Student: The target is a HypC/HybG/HupF family hydrogenase formation chaperone from an unclassified Cellulomonas.

Target sequence: MCLGEVGRVVELRRGGWARVHTADRTVAVSLVTLDAPVEVGDWVVMHAGFALDRLSVAEAQDALALRAGLSPAATAAPRTPLEGSA

Starting antibody Fv, with each chain numbered sequentially: VH: QVQLQQPGTELVKPGASVKLSCKASGYTFTDYLMHWVKQRPGQGLEWIGHILPSKGLTNYNEKFKRMATLTVDKSSSTAYMQLSSLTSEDSAVYYCARTKEEHYNIIAYWGQGTSVTVSS VL: EIQMTQTTSSLSASLGDRVTISCRASQDIDDNLNWYQQKPDGTVKLLIYYASKLQSGVPSRFSGSGSGTDYSLTISNLEQEDIATYFCQQHDDIQLTFGGGTKLEIK

Tutor: Nothing here is measured in a lab, and every structure and outcome is a computed prediction.

Student: What do heavy L33F, L52G and L57F do together?

Tutor: Heavy L33 lies against target A48, heavy L52 against A48 and F50, and heavy L57 against T33 and F50. Predicted binding is greatly reduced, and the variant has no reliable pose. Glycine may leave a cavity, or the rings may crowd this hydrophobic patch, but the effects can't be separated.

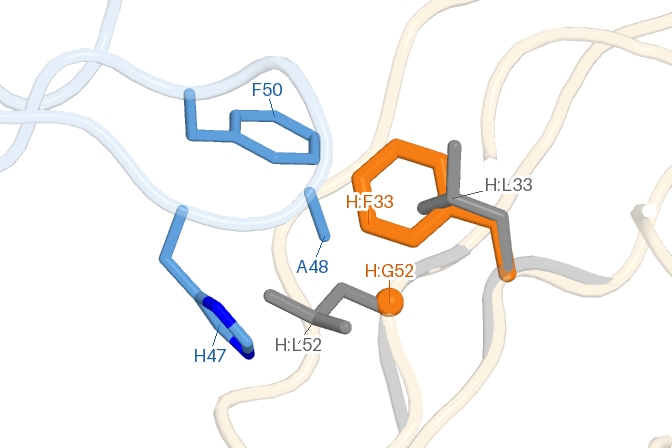
Heavy L33F and L52G, overlaid on the baseline pose near target H47, A48 and F50, with old side chains gray, new ones orange and target residues blue. Only one of the repeated predictions is pictured each time, with dashes for its possible hydrogen bonds; the text goes by what most predictions agree on, which may be fewer bonds.

Student: What about light Q55E?

Tutor: This CDR-L2 glutamine makes no consistent target contact. Predicted binding is unchanged. The glutamate makes none either, which probably explains why its charge matters little.

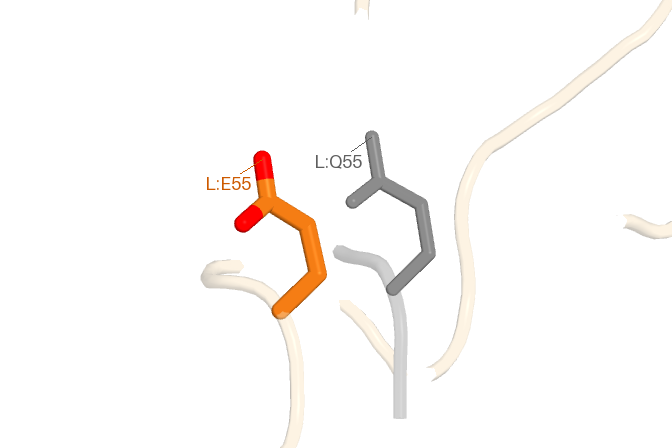
Light Q55E, with no target residue close enough to draw.

Student: And heavy N59L?

Tutor: This CDR-H2 asparagine hydrogen-bonds to target S30 and rests against F50. The variant scores level with the baseline. Leucine only grazes S30, so the hydrogen bond appears dispensable.

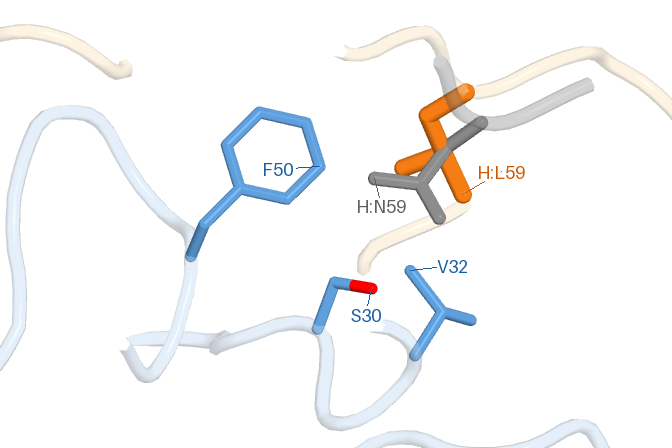
Heavy N59L beside target S30, V32 and F50.

Student: How does light D92A fare?

Tutor: In CDR-L3, D92 forms a salt bridge with target R19. Predicted binding holds steady. Alanine hydrogen-bonds to R19 through the backbone, which may offset the lost charge pair.

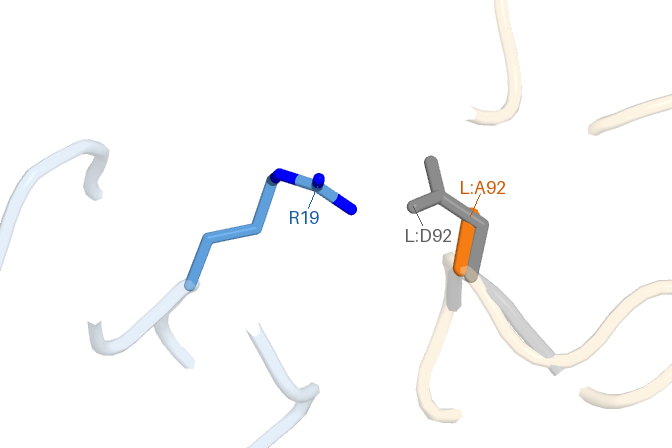
Light D92A beside target R19.

Student: Suppose we combine heavy L52V, heavy N59K and light D30N?

Tutor: Heavy L52 covers target A48 and F50, heavy N59 meets S30 and F50, and light D30 forms a salt bridge with R19. The combination is predicted to impair binding severely, with no trustworthy pose. A shorter hydrophobic side chain, an added positive charge or the removed acid could each contribute.

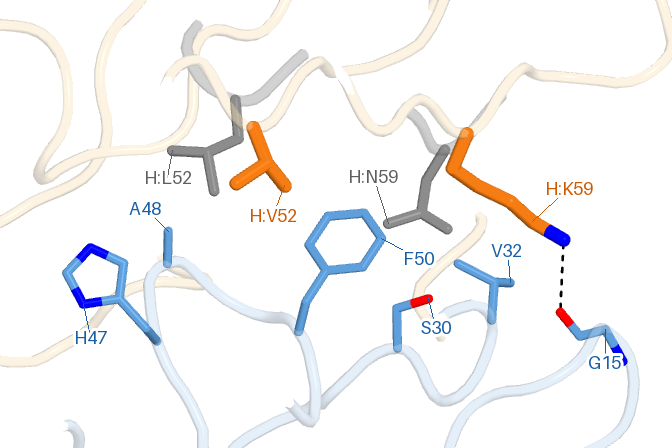
Heavy L52V and N59K near target S30, H47, A48 and F50.

Student: What happens with light D92Q?

Tutor: Again we replace the aspartate paired with target R19. Predicted binding is improved, and this becomes the baseline. Q92 hydrogen-bonds to R19 through both backbone and side chain, and lies along the arginine. Since alanine and aspartate score alike, the gain plausibly comes from a longer polar side chain fitting against R19.

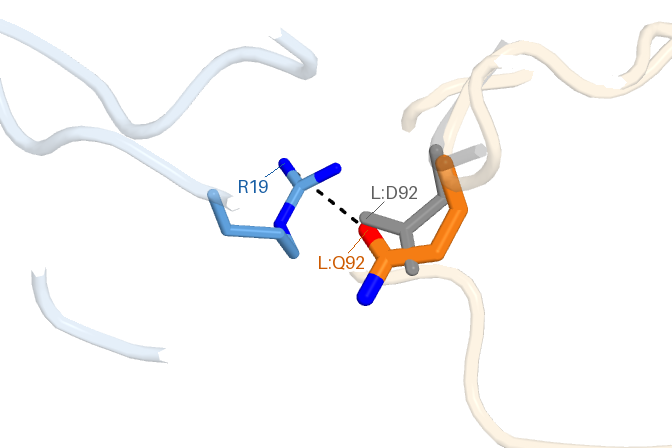
Light D92Q beside target R19.

Student: What of heavy L52F with light Y50T and Q92R?

Tutor: Heavy L52 touches target A48 and F50, light Y50 leans on R25, and light Q92 holds R19. This variant scores below the baseline. Heavy F52 adds target H47, but light T50 loses R25. Light R92 keeps its backbone bond to R19 and pairs with target E11, yet brings positive charge near R13 and R19. Elsewhere, light D93 gains a salt bridge to R13, while heavy K55 and N59 lose target L52 and F50, respectively. Repulsion and lost packing may outweigh the gains, though no mutation is isolated.

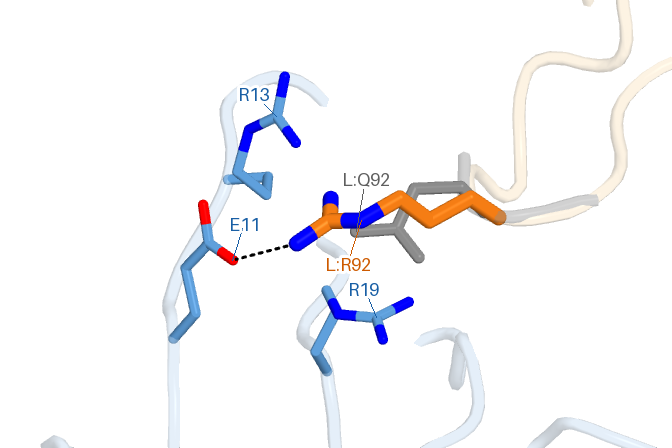
Light Q92R among target E11, R13 and R19.

Student: How about heavy A108D with light Q92D and I94Y?

Tutor: Heavy A108 has no regular target contact, light Q92 engages R19, and light I94 nestles against W17, V29 and S30. Predicted binding falls sharply. Heavy D108 stays off the target, light D92 has just the salt bridge to R19, and light Y94 keeps only W17. Reverting position 92 gives up the earlier gain, and tyrosine may fit poorly in the isoleucine's space, but their shares are unknown.

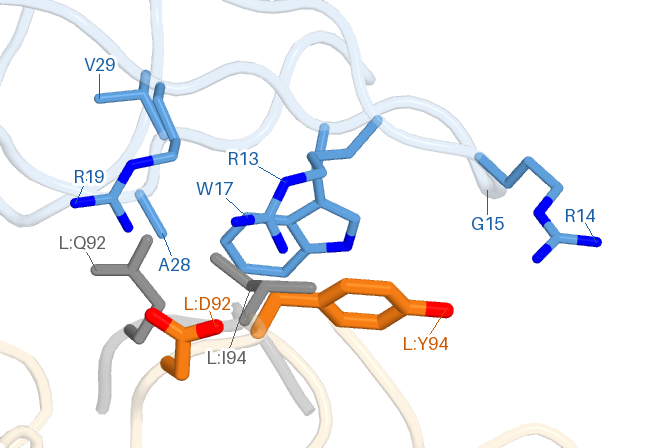
Light Q92D and I94Y near target W17, R19, A28 and V29.

Student: What does heavy L52A do alone?

Tutor: It trims the leucine lying over target A48 and F50. The variant scores far below the baseline and lacks a dependable pose. This time the loss belongs to one position, where leucine's bulk probably fills an important space. That would also fit the variants containing glycine or valine here.

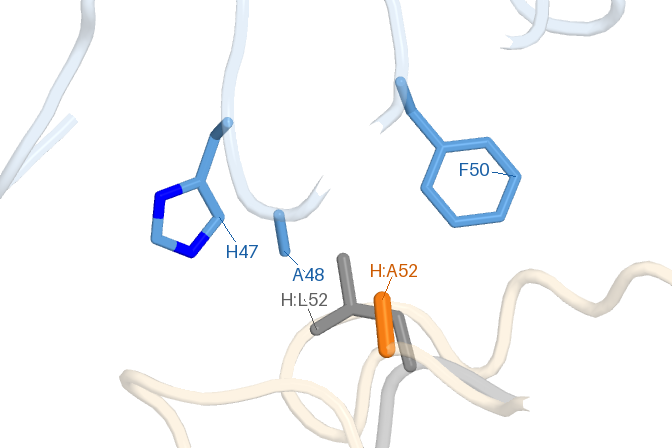
Heavy L52A beside target H47, A48 and F50.

Student: And heavy Y104F together with light Q55E?

Tutor: Heavy Y104, in CDR-H3, sits against target A48 and G49, while light Q55 is away from the interface. The pair is predicted to improve binding, and both mutations carry forward. F104 keeps those contacts and adds V27, while E55 still makes none. Because light Q55E alone was neutral earlier, Y104F is the likelier cause. Losing the hydroxyl may let the ring settle onto this nonpolar surface.

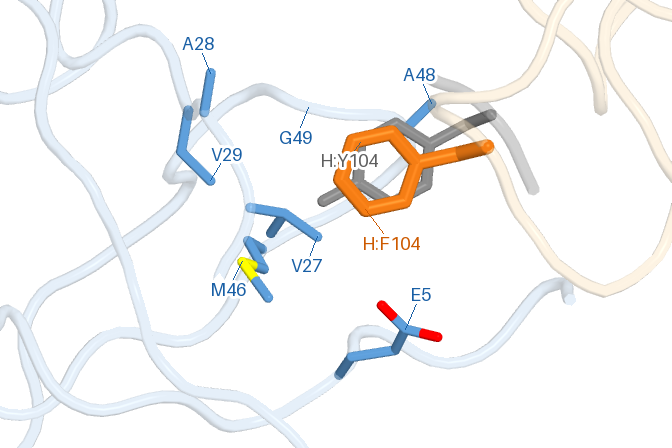
Heavy Y104F near target V27, A28, A48 and G49.

Student: What is the effect of light Y50E?

Tutor: This CDR-L2 ring lies against target R25. Predicted binding is reduced. Despite its opposite charge, glutamate only brushes R25. Light I94 gains contact with target V29 and light K53 no longer sits near R25's like charge, but neither makes up the difference. R25 seems to favor a broad aromatic face, consistent with threonine also losing that contact.

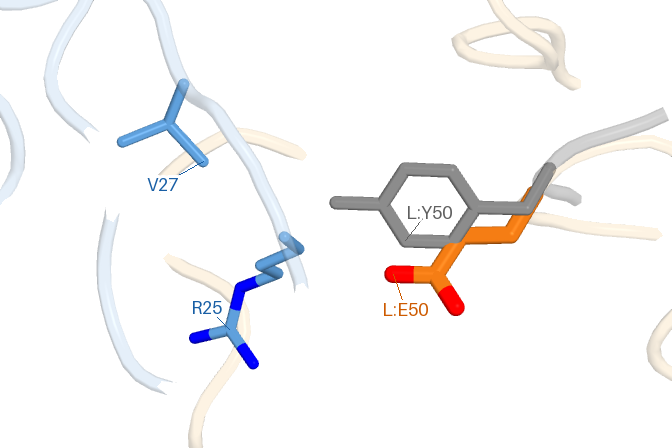
Light Y50E beside target R25 and V27.

Student: What if we make light S52D and Q92E?

Tutor: Light S52 has no lasting target contact, and Q92 is hydrogen-bonded to R19. Predicted binding is essentially unchanged, so neither is kept. D52 stays out of contact, while E92 retains the backbone bond and packing with R19 and forms salt bridges to R13 and R19. The contacts don't explain why this brings no gain.

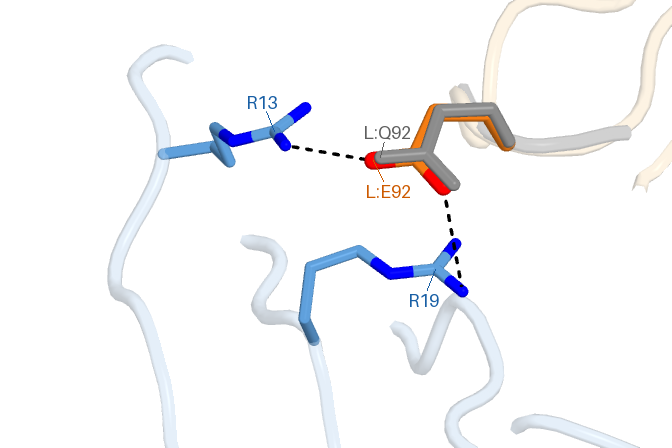
Light Q92E beside target R13 and R19.

Student: And light Q92E with heavy K55L and N59T?

Tutor: Light Q92 holds target R19, heavy K55 rests against target L52, and heavy N59 against F50. This variant scores above the baseline and replaces it, with all three mutations. E92 again bridges R13 and R19, though near the like charge of target E11. Heavy L55 only skims target L52, and heavy T59 lightly touches S30 and F50. Since Q92E gave no gain alongside light S52D, the heavy mutations may contribute, but their faint contacts don't show how.

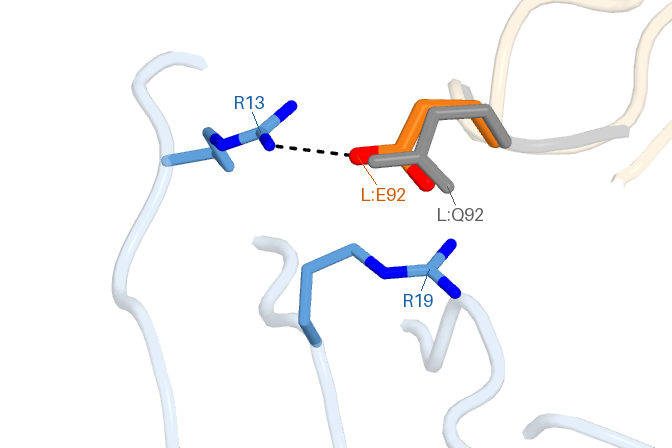
Light Q92E with target R13 and R19.

Student: What comes of heavy D31N, L33F and H103D?

Tutor: Heavy D31 grazes target H47, L33 fits against A48 and F50, and H103 brushes R25. Predicted binding is drastically reduced, and no credible pose emerges. Both variants containing heavy L33F lose their pose, suggesting crowding by the ring, although it never appears alone and the charge changes could matter too.

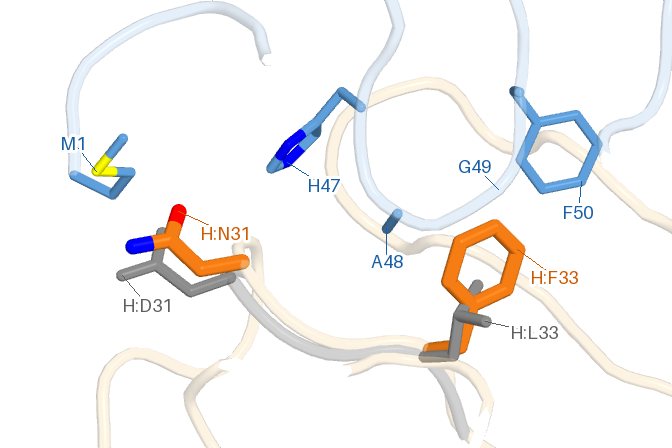
Heavy L33F and D31N, overlaid on the baseline pose near target H47, A48 and F50.

Student: How do heavy S54A and L57I compare?

Tutor: Heavy S54 lightly touches target H47, and heavy L57 lies against T33 and F50. Together they are predicted to impair binding, so the baseline stands. A54 loses H47, while I57 keeps the leucine's partners. The missing hydroxyl or isoleucine's different branching could be responsible, but the contacts don't settle it.

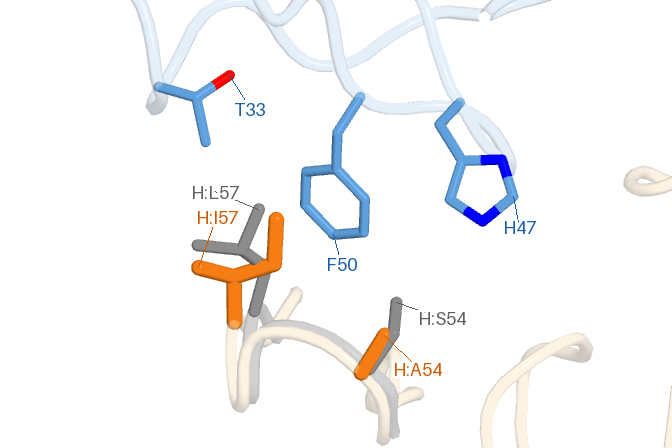
Heavy S54A and L57I near target T33, H47 and F50.

Student: Which design is best overall?

Tutor: The one carrying heavy K55L, N59T and Y104F with light Q55E and D92E, relative to the start. Its predicted binding is greatly improved, and its interface is modelled with confidence.

Final sequence: VH: QVQLQQPGTELVKPGASVKLSCKASGYTFTDYLMHWVKQRPGQGLEWIGHILPSLGLTTYNEKFKRMATLTVDKSSSTAYMQLSSLTSEDSAVYYCARTKEEHFNIIAYWGQGTSVTVSS VL: EIQMTQTTSSLSASLGDRVTISCRASQDIDDNLNWYQQKPDGTVKLLIYYASKLESGVPSRFSGSGSGTDYSLTISNLEQEDIATYFCQQHEDIQLTFGGGTKLEIK

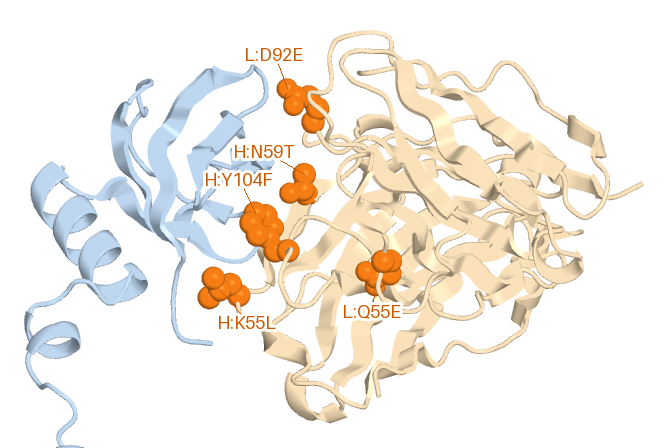
The final complex, with the target pale blue, the binder pale orange and side chains that differ from the start as orange spheres.

Student: So what does this target want from a binder?

Tutor: The predictions favor close hydrophobic cover around target A48 and F50, supplied by heavy L33, H50, L52 and L57. The evidence is firmest for leucine at heavy 52. Next to these, phenylalanine at heavy 104 appears to suit V27, A48 and G49.

On the light chain, they favor tyrosine at 50 against target R25, and a long polar side chain at 92, glutamine or glutamate, against R19. Light D93 and I94 cover W17, with I94 also reaching S30. Heavy 59 and light 55 look tolerant.

They argue against shrinking heavy L52 or trading light Y50 for an acid, and opposite charges alone don't guarantee a gain. More tentatively, since the evidence comes from combinations, avoid bulky rings at heavy 33 and light 94, changes to heavy L57, and a positive charge at light 92.